Target, chromosomal protein MC1: SNTRNFVLRDEEGNEHGVFTGKQPRQAALKAANRGDGTKSNPDVIRLRERGTKKVHVFKAWKEMVEAPKNRPDWMPEKISKPFVKKEKIEKIE

Starting nanobody (VHH): EVQLVESGGGLVQTGDSLRLSCAASGSTSIINSMAWFRQAPGKQRELVARVNKYGNTEYADFAKVRFTISRDTAKQTVYLQMSSLRPEDTAVYYCAVMTILADYWGQGTQVTVSS

Backbone model:
């Protein structure tokens, strides 16, 4: 299988951990779920693929949505769902 | 990897005020929010208050009037100002930091409010 490694970059360019996965979008969704971005004021998530100078940049937010109709009894009627939108690929130095 | 240093707990009397502090260090640039939780004996841990990196706050119903959460961004320190304390506020208070990668928890500080 294709496994890729993505490093989280902060606004100052410091790197803070590694997400392993097939797609950078998966890491961005996890970050969105853990954050407090809104559609009107989204978080910015920067993921550099290890071994490259390419940084994937996403807007990330959460919205309250209706839970699926067939939800388990323990699940509330509305749940928080993460969203991301790919903005660009930046190249570093 | 975020390190947390809590302070400010103790024994006080009904009606007193108390301020809890929690300083974060390490990977602080990825912190999304800082919060206080509490756990009384025999009860589940519950949110007291949370503040995110944009300054938005969330309070439990019991805390809305009497407690204030604040954050010093330069020091990466969160405070909980507790006023008009009651015996039912007796609990271990936990500092929590939620980052993009993981949550981090303090060791907890005991607050005891006597009659």
């Amino acid at each position: 299988s294709n496994t890729r490694n993505f490093v989280l970059r902060d606004e100052e360019g410091n790197e803070h951990g590694v997400f392993t996965g097939k797609q950078p979008r998966q890491a961005a969704l996890k970050a969105a779920n853990r954050g407090d971005g809104t559609k009107s004021n989204p978080d910015v998530i920067r993921l550099r693929e290890r071994g490259t100078k390419k940084v994937h940049v996403f807007k990330a937010w959460k919205e309250m949505v209706e839970a699926p109709k067939n939800r388990p009894d323990w699940m509330p009627e509305k749940i928080s769902k993460p969203f991301v939108k790919k903005e660009k690929i930046e190249k570093i130095e | 990897e975020v390190q947390l240093v809590e302070s400010g707990g103790g024994l006080v009397q009904t009606g007193d005020s108390l301020r809890l502090s929690c300083a974060a260090s390490g990977s602080t640039s990825i912190i999304n929010s800082m919060a206080w939780f509490r756990q009384a004996p025999g009860k589940q841990r519950e949110l007291v208050a949370r503040v995110n990196k944009y300054g938005n706050t969330e309070y439990a119903d019991f805390a809305k009037v009497r407690f204030t959460i604040s954050r010093d961004t330069a020091k990466q320190t969160v405070y909980l100002q507790m006023s008009s304390l009651r015996p039912e506020d007796t609990a271990v208070y936990y500092c929590a930091v939620m980052t993009i990668l993981a949550d981090y928890w303090g060791q907890g500080t005991q607050v005891t409010v006597s009659s």

The site on MC1 comprised the strand residues Leu8, Asp10, His16, Phe19, Asp43 and Ile45, the helix residues Ala31 and Arg34, and the loop residues Gly17, Val18, Gly35, Asp36, Gly37, Asn41 and Pro42. Residues are numbered sequentially along each chain, without an antibody numbering scheme. All structures and mutational effects were computed, and none was measured experimentally.

In the starting model, CDR1 of the nanobody reached from target Asp10 and His16 to the region around Arg34. CDR2 faced the acidic target residues Asp36 and Asp43. CDR3 laid Ile100 and Leu101 against a largely nonpolar patch formed by target Leu8, His16, Phe19 and Ala31. It also engaged target Arg34 through backbone hydrogen bonds from Thr99, Ile100 and Ala102 and a salt bridge from Asp103. Each candidate carried one new mutation and was compared with the parent, meaning the best design at that point.

Mutation of leucine 101 to phenylalanine in CDR3 was predicted to impair binding. The leucine had packed against target His16 and Phe19. An aromatic ring is chemically reasonable beside such residues, but the candidate could not be placed on the target with confidence. The contacts therefore did not explain the result, and the starting design remained the parent.

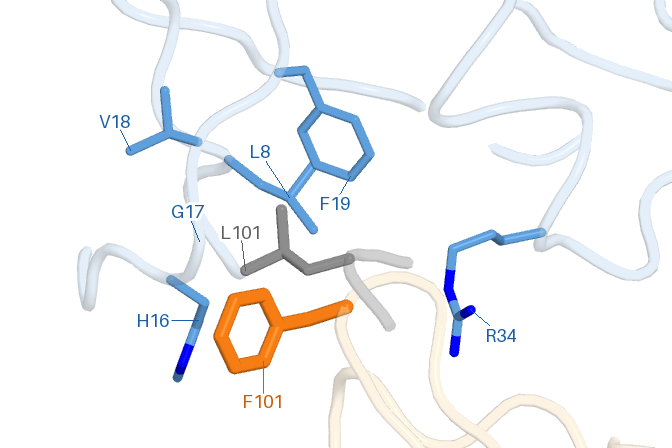
Leucine 101 to phenylalanine, with the old side chain in gray, the new one in orange and target residues, including His16 and Phe19, in blue. Only one of the repeated predictions is pictured each time, with dashes for its possible hydrogen bonds; the text follows the consensus of the predictions, so the two can differ.

Changing isoleucine 30 to methionine in CDR1 was expected to reduce affinity. Ile30 had rested on target Leu8 and His16, and no reliable binding mode emerged for the mutant. Methionine is also hydrophobic but is longer and more flexible, so it may have filled this space less well than the compact, β-branched isoleucine.

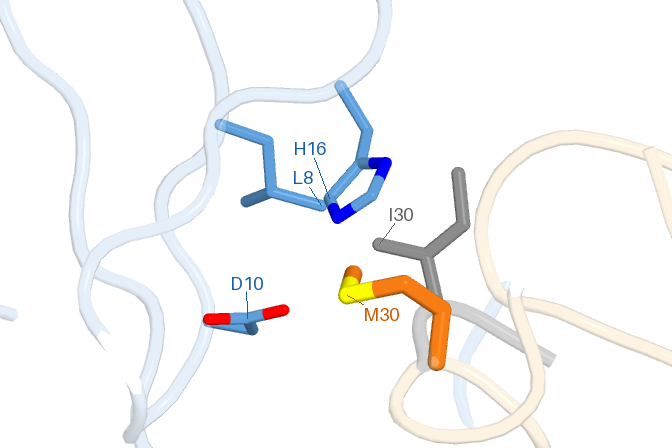
Isoleucine 30 to methionine, shown with target Leu8, Asp10 and His16.

Predicted binding was also reduced by mutating isoleucine 30 to leucine, and the position of the nanobody again became uncertain. Leucine has the same volume as isoleucine but branches one carbon farther from the backbone. Together with the methionine result, this suggested that side-chain shape mattered beside target Leu8 and His16, beyond hydrophobicity alone. Ile30 was retained.

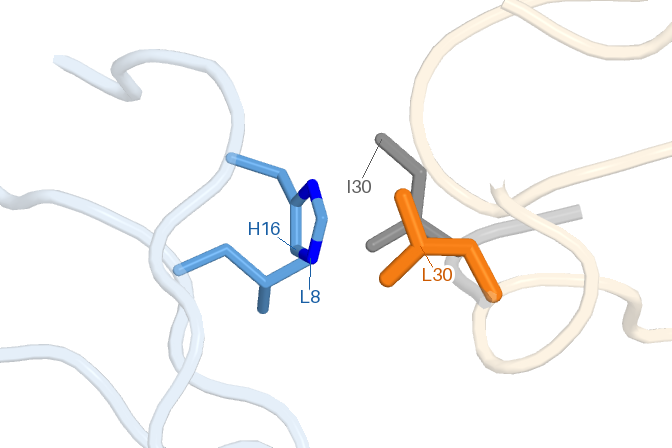
Isoleucine 30 to leucine, next to target Leu8 and His16.

The CDR1 mutation of asparagine 32 to tyrosine was predicted to destabilize the complex. The asparagine had hydrogen-bonded to the backbone of target Arg34 and packed on Gly35. No dependable model of the mutant complex was obtained. A short amide suits such a close approach to the target main chain, and the much larger ring probably could not reproduce it.

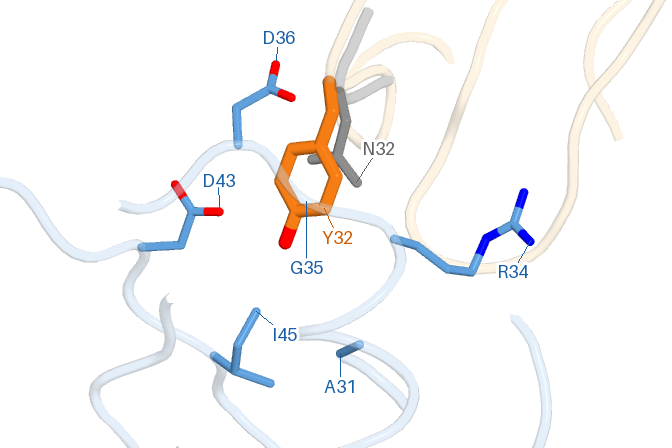
Asparagine 32 to tyrosine, with target Arg34, Gly35, Asp36 and nearby residues.

Mutating serine 27 to tyrosine, also in CDR1, reduced predicted binding. The serine had only grazed target His16, so there was little direct contact to lose. The candidate had no well-defined docking position, leaving the cause unclear, although a rigid, bulky ring may have been hard to accommodate at this edge of the interface.

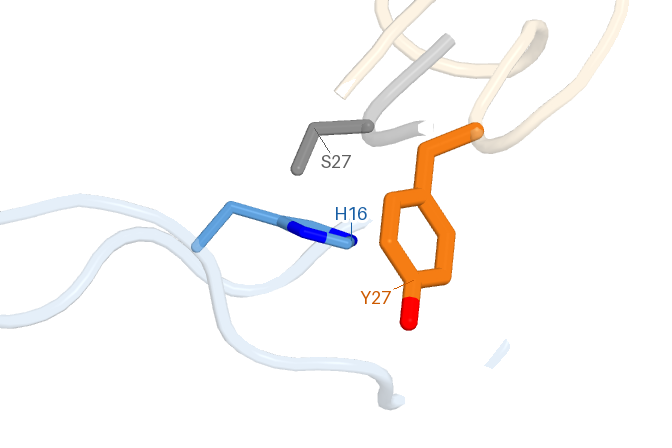
Serine 27 to tyrosine, beside target His16.

The mutation of leucine 101 to glutamate was predicted to impair binding severely. It put a charge in place of the hydrocarbon that had covered target His16 and Phe19, and the resulting complex could not be modelled with confidence. Burying a carboxylate against a largely nonpolar surface carries a high desolvation cost, which plausibly accounted for the size of the effect.

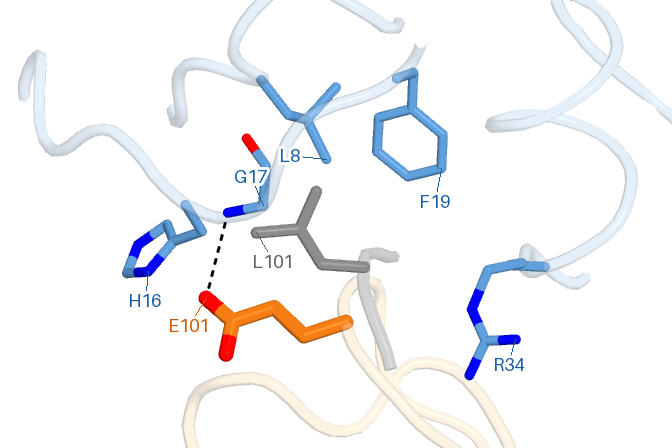
Leucine 101 to glutamate, with target Leu8, His16, Gly17, Phe19 and Arg34.

In CDR2, changing asparagine 52 to glutamine was expected to reduce affinity. Asn52 had packed against target Asp36, whereas the mutant gave no trustworthy arrangement of the two proteins. Because glutamine keeps the amide and adds only a methylene group, the result hinted that this position tolerated little extra length.

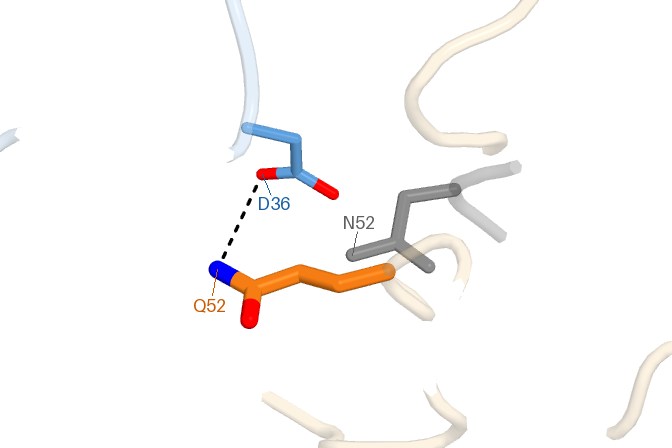
Asparagine 52 to glutamine, facing target Asp36.

Predicted binding was reduced when serine 29 was mutated to glycine. This CDR1 serine had formed hydrogen bonds with target Asp10 and His16 and had packed on Asp10. The glycine candidate was not docked convincingly. Loss of the hydroxyl that linked these polar residues was the simplest explanation, and greater loop flexibility may have contributed.

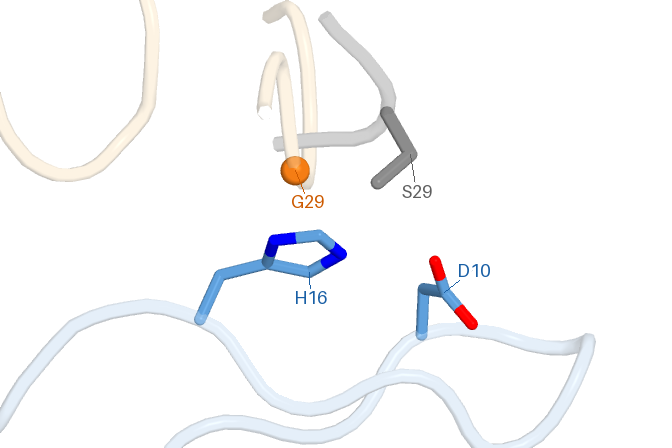
Serine 29 to glycine, shown with target Asp10 and His16.

Mutation of asparagine 52 to tyrosine was predicted to destabilize the complex. With the bound orientation unresolved, no new contact could be assigned in place of the packing on target Asp36. Tyrosine can donate a hydrogen bond to a carboxylate, but its hydroxyl lies far from the backbone and may have overshot a partner already within reach of asparagine.

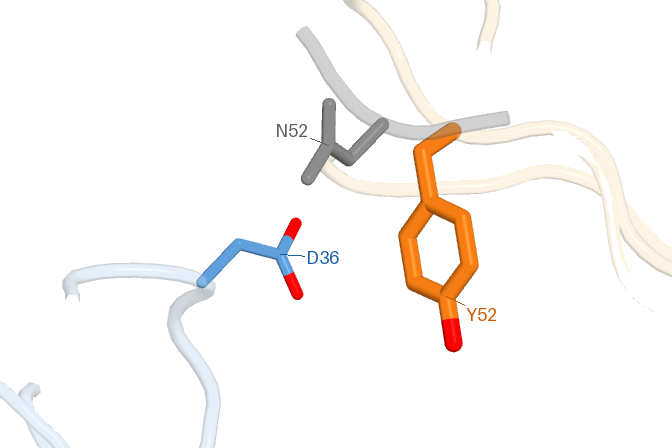
Asparagine 52 to tyrosine, near target Asp36.

Changing asparagine 52 to histidine likewise lowered predicted binding. Histidine is closer to asparagine in reach and can also donate hydrogen bonds, yet this candidate too lacked a credible bound structure. Glutamine, tyrosine and histidine are all larger than asparagine, consistent with limited room beside target Asp36. The parent kept Asn52.

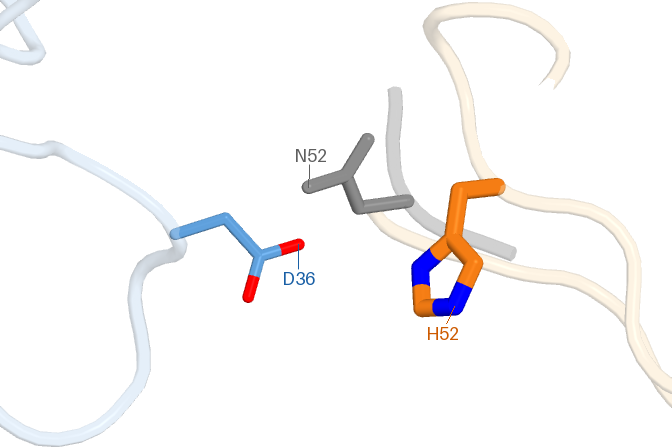
Asparagine 52 to histidine, with target Asp36.

Mutating alanine 102 to glutamine in CDR3 left predicted binding essentially unchanged. Both residues made a backbone hydrogen bond to target Arg34, and the glutamine side chain added no contact. An interaction made through the main chain can survive a change of side chain, which probably explained the tolerance. The mutation was not carried forward.

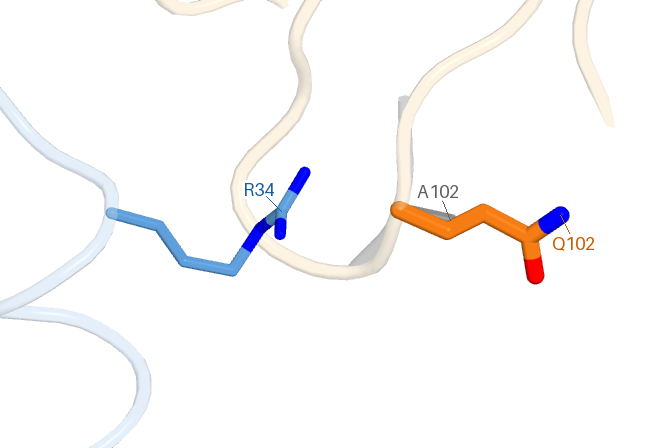
Alanine 102 to glutamine, beside target Arg34.

The CDR2 mutation of arginine 50 to tyrosine was predicted to impair binding. Arg50 had formed a salt bridge with target Asp36, which a neutral phenol cannot replace, and the placement of the mutant was unreliable. Removing a positive charge opposite this acidic part of MC1 was a likely cause, and Arg50 was kept.

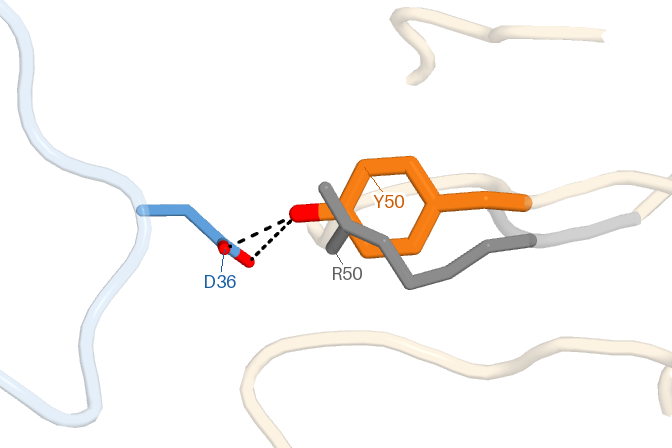
Arginine 50 to tyrosine, opposite target Asp36.

The mutation of serine 27 to glutamate was expected to enhance affinity. Where the serine had made only marginal contact with target His16, the glutamate packed against it and formed a hydrogen bond. Its flexible side chain apparently had the reach to bring an acceptor to the imidazole. The earlier tyrosine result indicated that added size alone was insufficient here. This candidate became the parent, and Glu27 was carried forward.

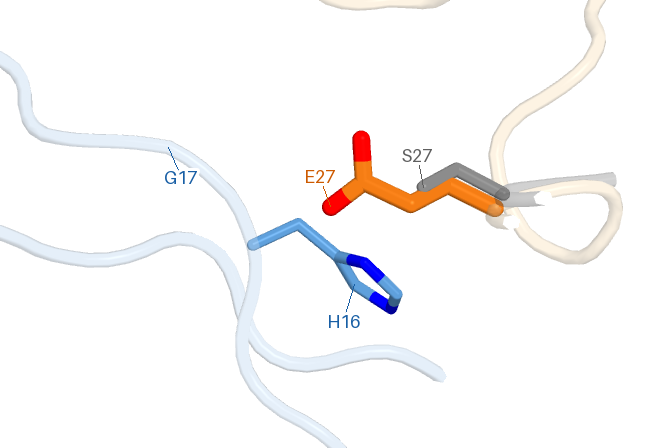
Serine 27 to glutamate, with target His16 and Gly17.

In the Glu27 parent, mutating alanine 102 to aspartate reduced predicted binding. The backbone hydrogen bond to target Arg34 persisted, but the new carboxylate formed no salt bridge with that arginine. The contacts did not account for the decline. Since neutral glutamine had been tolerated, one possibility was an unfavorable extra charge next to the nanobody's own Asp103, which already paired with Arg34.

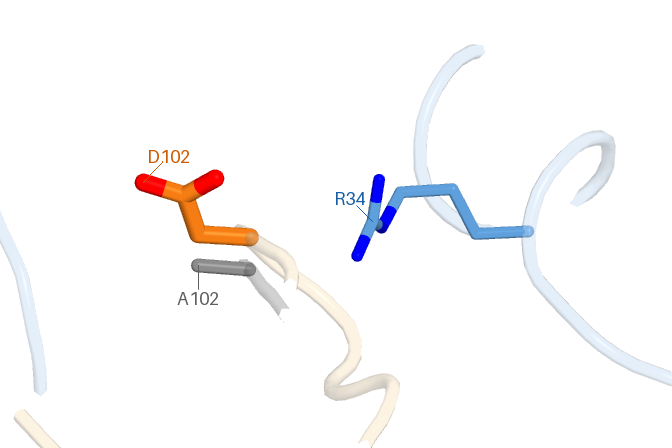
Alanine 102 to aspartate, next to target Arg34.

Changing asparagine 32 to aspartate was predicted to destabilize the complex markedly. In the parent, Asn32 hydrogen-bonded to the backbone of target Arg34, while the mutant yielded no believable binding geometry. Aspartate is nearly identical in shape but lacks the amide hydrogen-bond donor, and it would bring a negative charge toward target Asp36 and Asp43. With the tyrosine result, this implied a need for both small size and neutral amide chemistry.

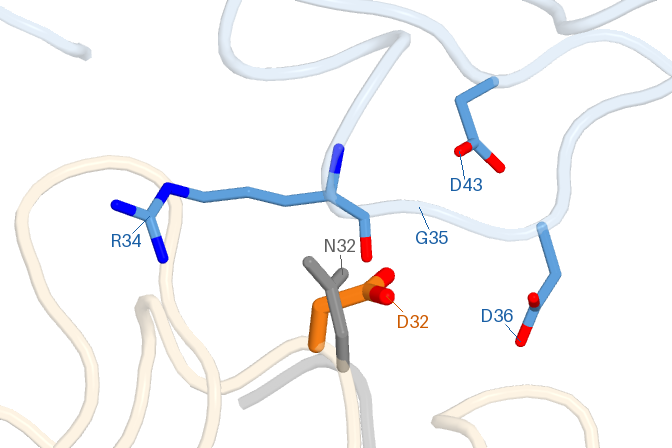
Asparagine 32 to aspartate, with target Arg34, Gly35, Asp36 and Asp43.

Predicted binding was greatly reduced by the mutation of lysine 53 to tyrosine in CDR2. The lysine had formed a salt bridge with target Asp43, and the candidate could not be positioned with any certainty. As at position 50, tyrosine had replaced a cation paired with a target aspartate, supporting the inference that charge complementarity helped to hold CDR2 in place.

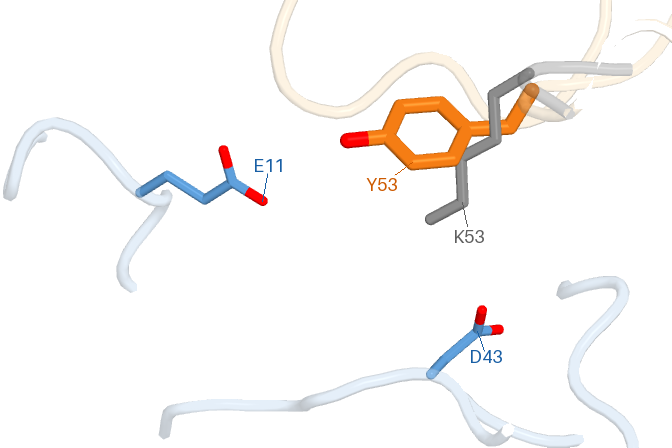
Lysine 53 to tyrosine, with the variant laid onto the parent's pose and target Glu11 and Asp43 drawn.

Mutation of isoleucine 100 to tyrosine in CDR3 was predicted to improve binding. The tyrosine preserved the isoleucine's packing on target Leu8 and Ala31 and its backbone hydrogen bond to Arg34. It additionally packed on Gly35 and Ile45 and hydrogen-bonded to Asp43. This part of the site thus appeared to have room for a larger residue, with a nonpolar surface for the ring and an acidic rim for the hydroxyl. The candidate, carrying Glu27 and Tyr100, became the parent.

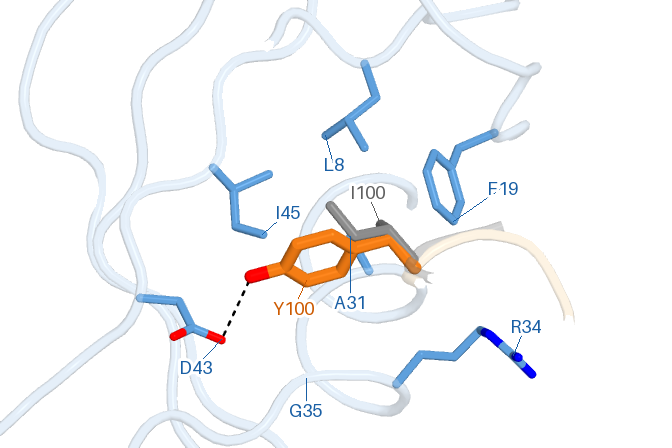
Isoleucine 100 to tyrosine, among target Leu8, Phe19, Ala31, Arg34, Gly35, Asp43 and Ile45.

Introduced into this parent, the mutation of leucine 101 to phenylalanine was expected to enhance affinity, and it was retained. The leucine had packed on target His16, Gly17 and Phe19, and the ring extended this coverage to Leu8 and Val18. Elsewhere, nanobody Tyr100 gained packing on Phe19 and lost it on Gly35, Ile30 lost contact with Leu8, and Lys53 gained packing and a backbone hydrogen bond with Asp36.

The same mutation had been predicted to impair binding in the starting design, so its effect depended on the background. The neighboring Tyr100 may have helped to seat the ring, but Glu27 was also present, and their contributions were not separated.

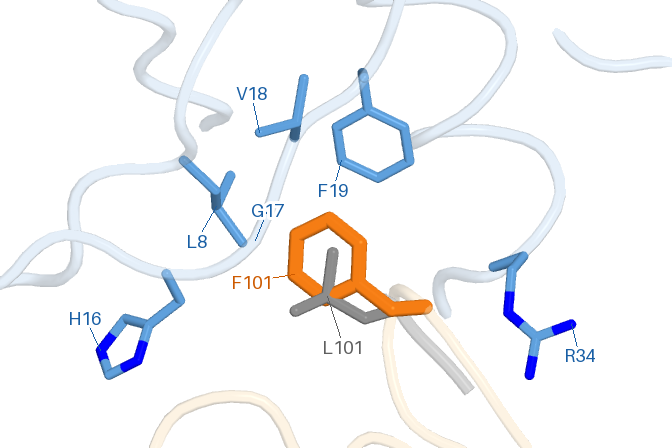
Leucine 101 to phenylalanine in the Glu27/Tyr100 parent, with target Leu8, His16, Gly17, Val18, Phe19 and Arg34.

The best design overall combined serine 27 to glutamate, isoleucine 100 to tyrosine and leucine 101 to phenylalanine. Its interface was modelled with confidence, and its predicted binding was greatly improved over the start. The final model no longer showed the Arg50 salt bridge to target Asp36 or the Tyr100 hydrogen bond to Asp43, so those contacts were less firmly supported.

Final nanobody: EVQLVESGGGLVQTGDSLRLSCAASGETSIINSMAWFRQAPGKQRELVARVNKYGNTEYADFAKVRFTISRDTAKQTVYLQMSSLRPEDTAVYYCAVMTYFADYWGQGTQVTVSS

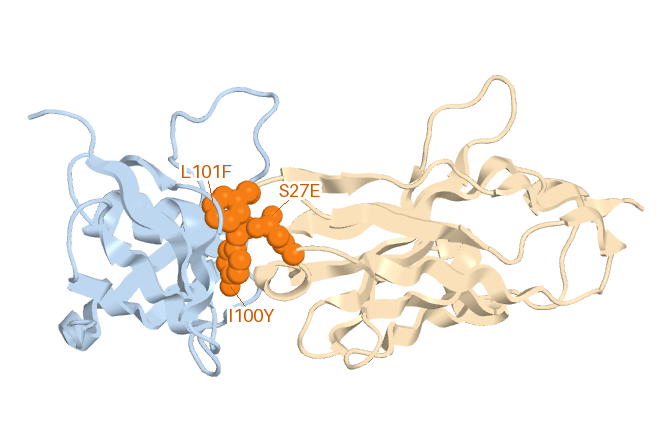
The whole final complex, with MC1 in pale blue, the nanobody in pale orange and the side chains that differ from the start as orange spheres.

Overall, the predictions favored a binder that covered the nonpolar patch of MC1 around Leu8, Phe19, Ala31 and Ile45 with aromatic CDR3 residues: tyrosine at 100 and, once Glu27 and Tyr100 were present, phenylalanine at 101. Target Arg34 was held throughout by the CDR3 backbone and Asp103, with the small amide of Asn32 bound to its main chain. Around target His16 and Asp10, the preferred CDR1 residues were glutamate at 27, serine at 29 and β-branched isoleucine at 30. Opposite target Asp36 and Asp43, the models favored a compact Asn52 and positive charges at 50 and especially 53, alongside the hydrogen-bonding Tyr54, which was not varied.

The predictions most strongly disfavored an acidic residue at 32 or 101 and tyrosine in place of Lys53. They also argued against tyrosine at 27, 32 or 50, glycine at 29, leucine or methionine at 30, larger side chains at 52 and aspartate at 102.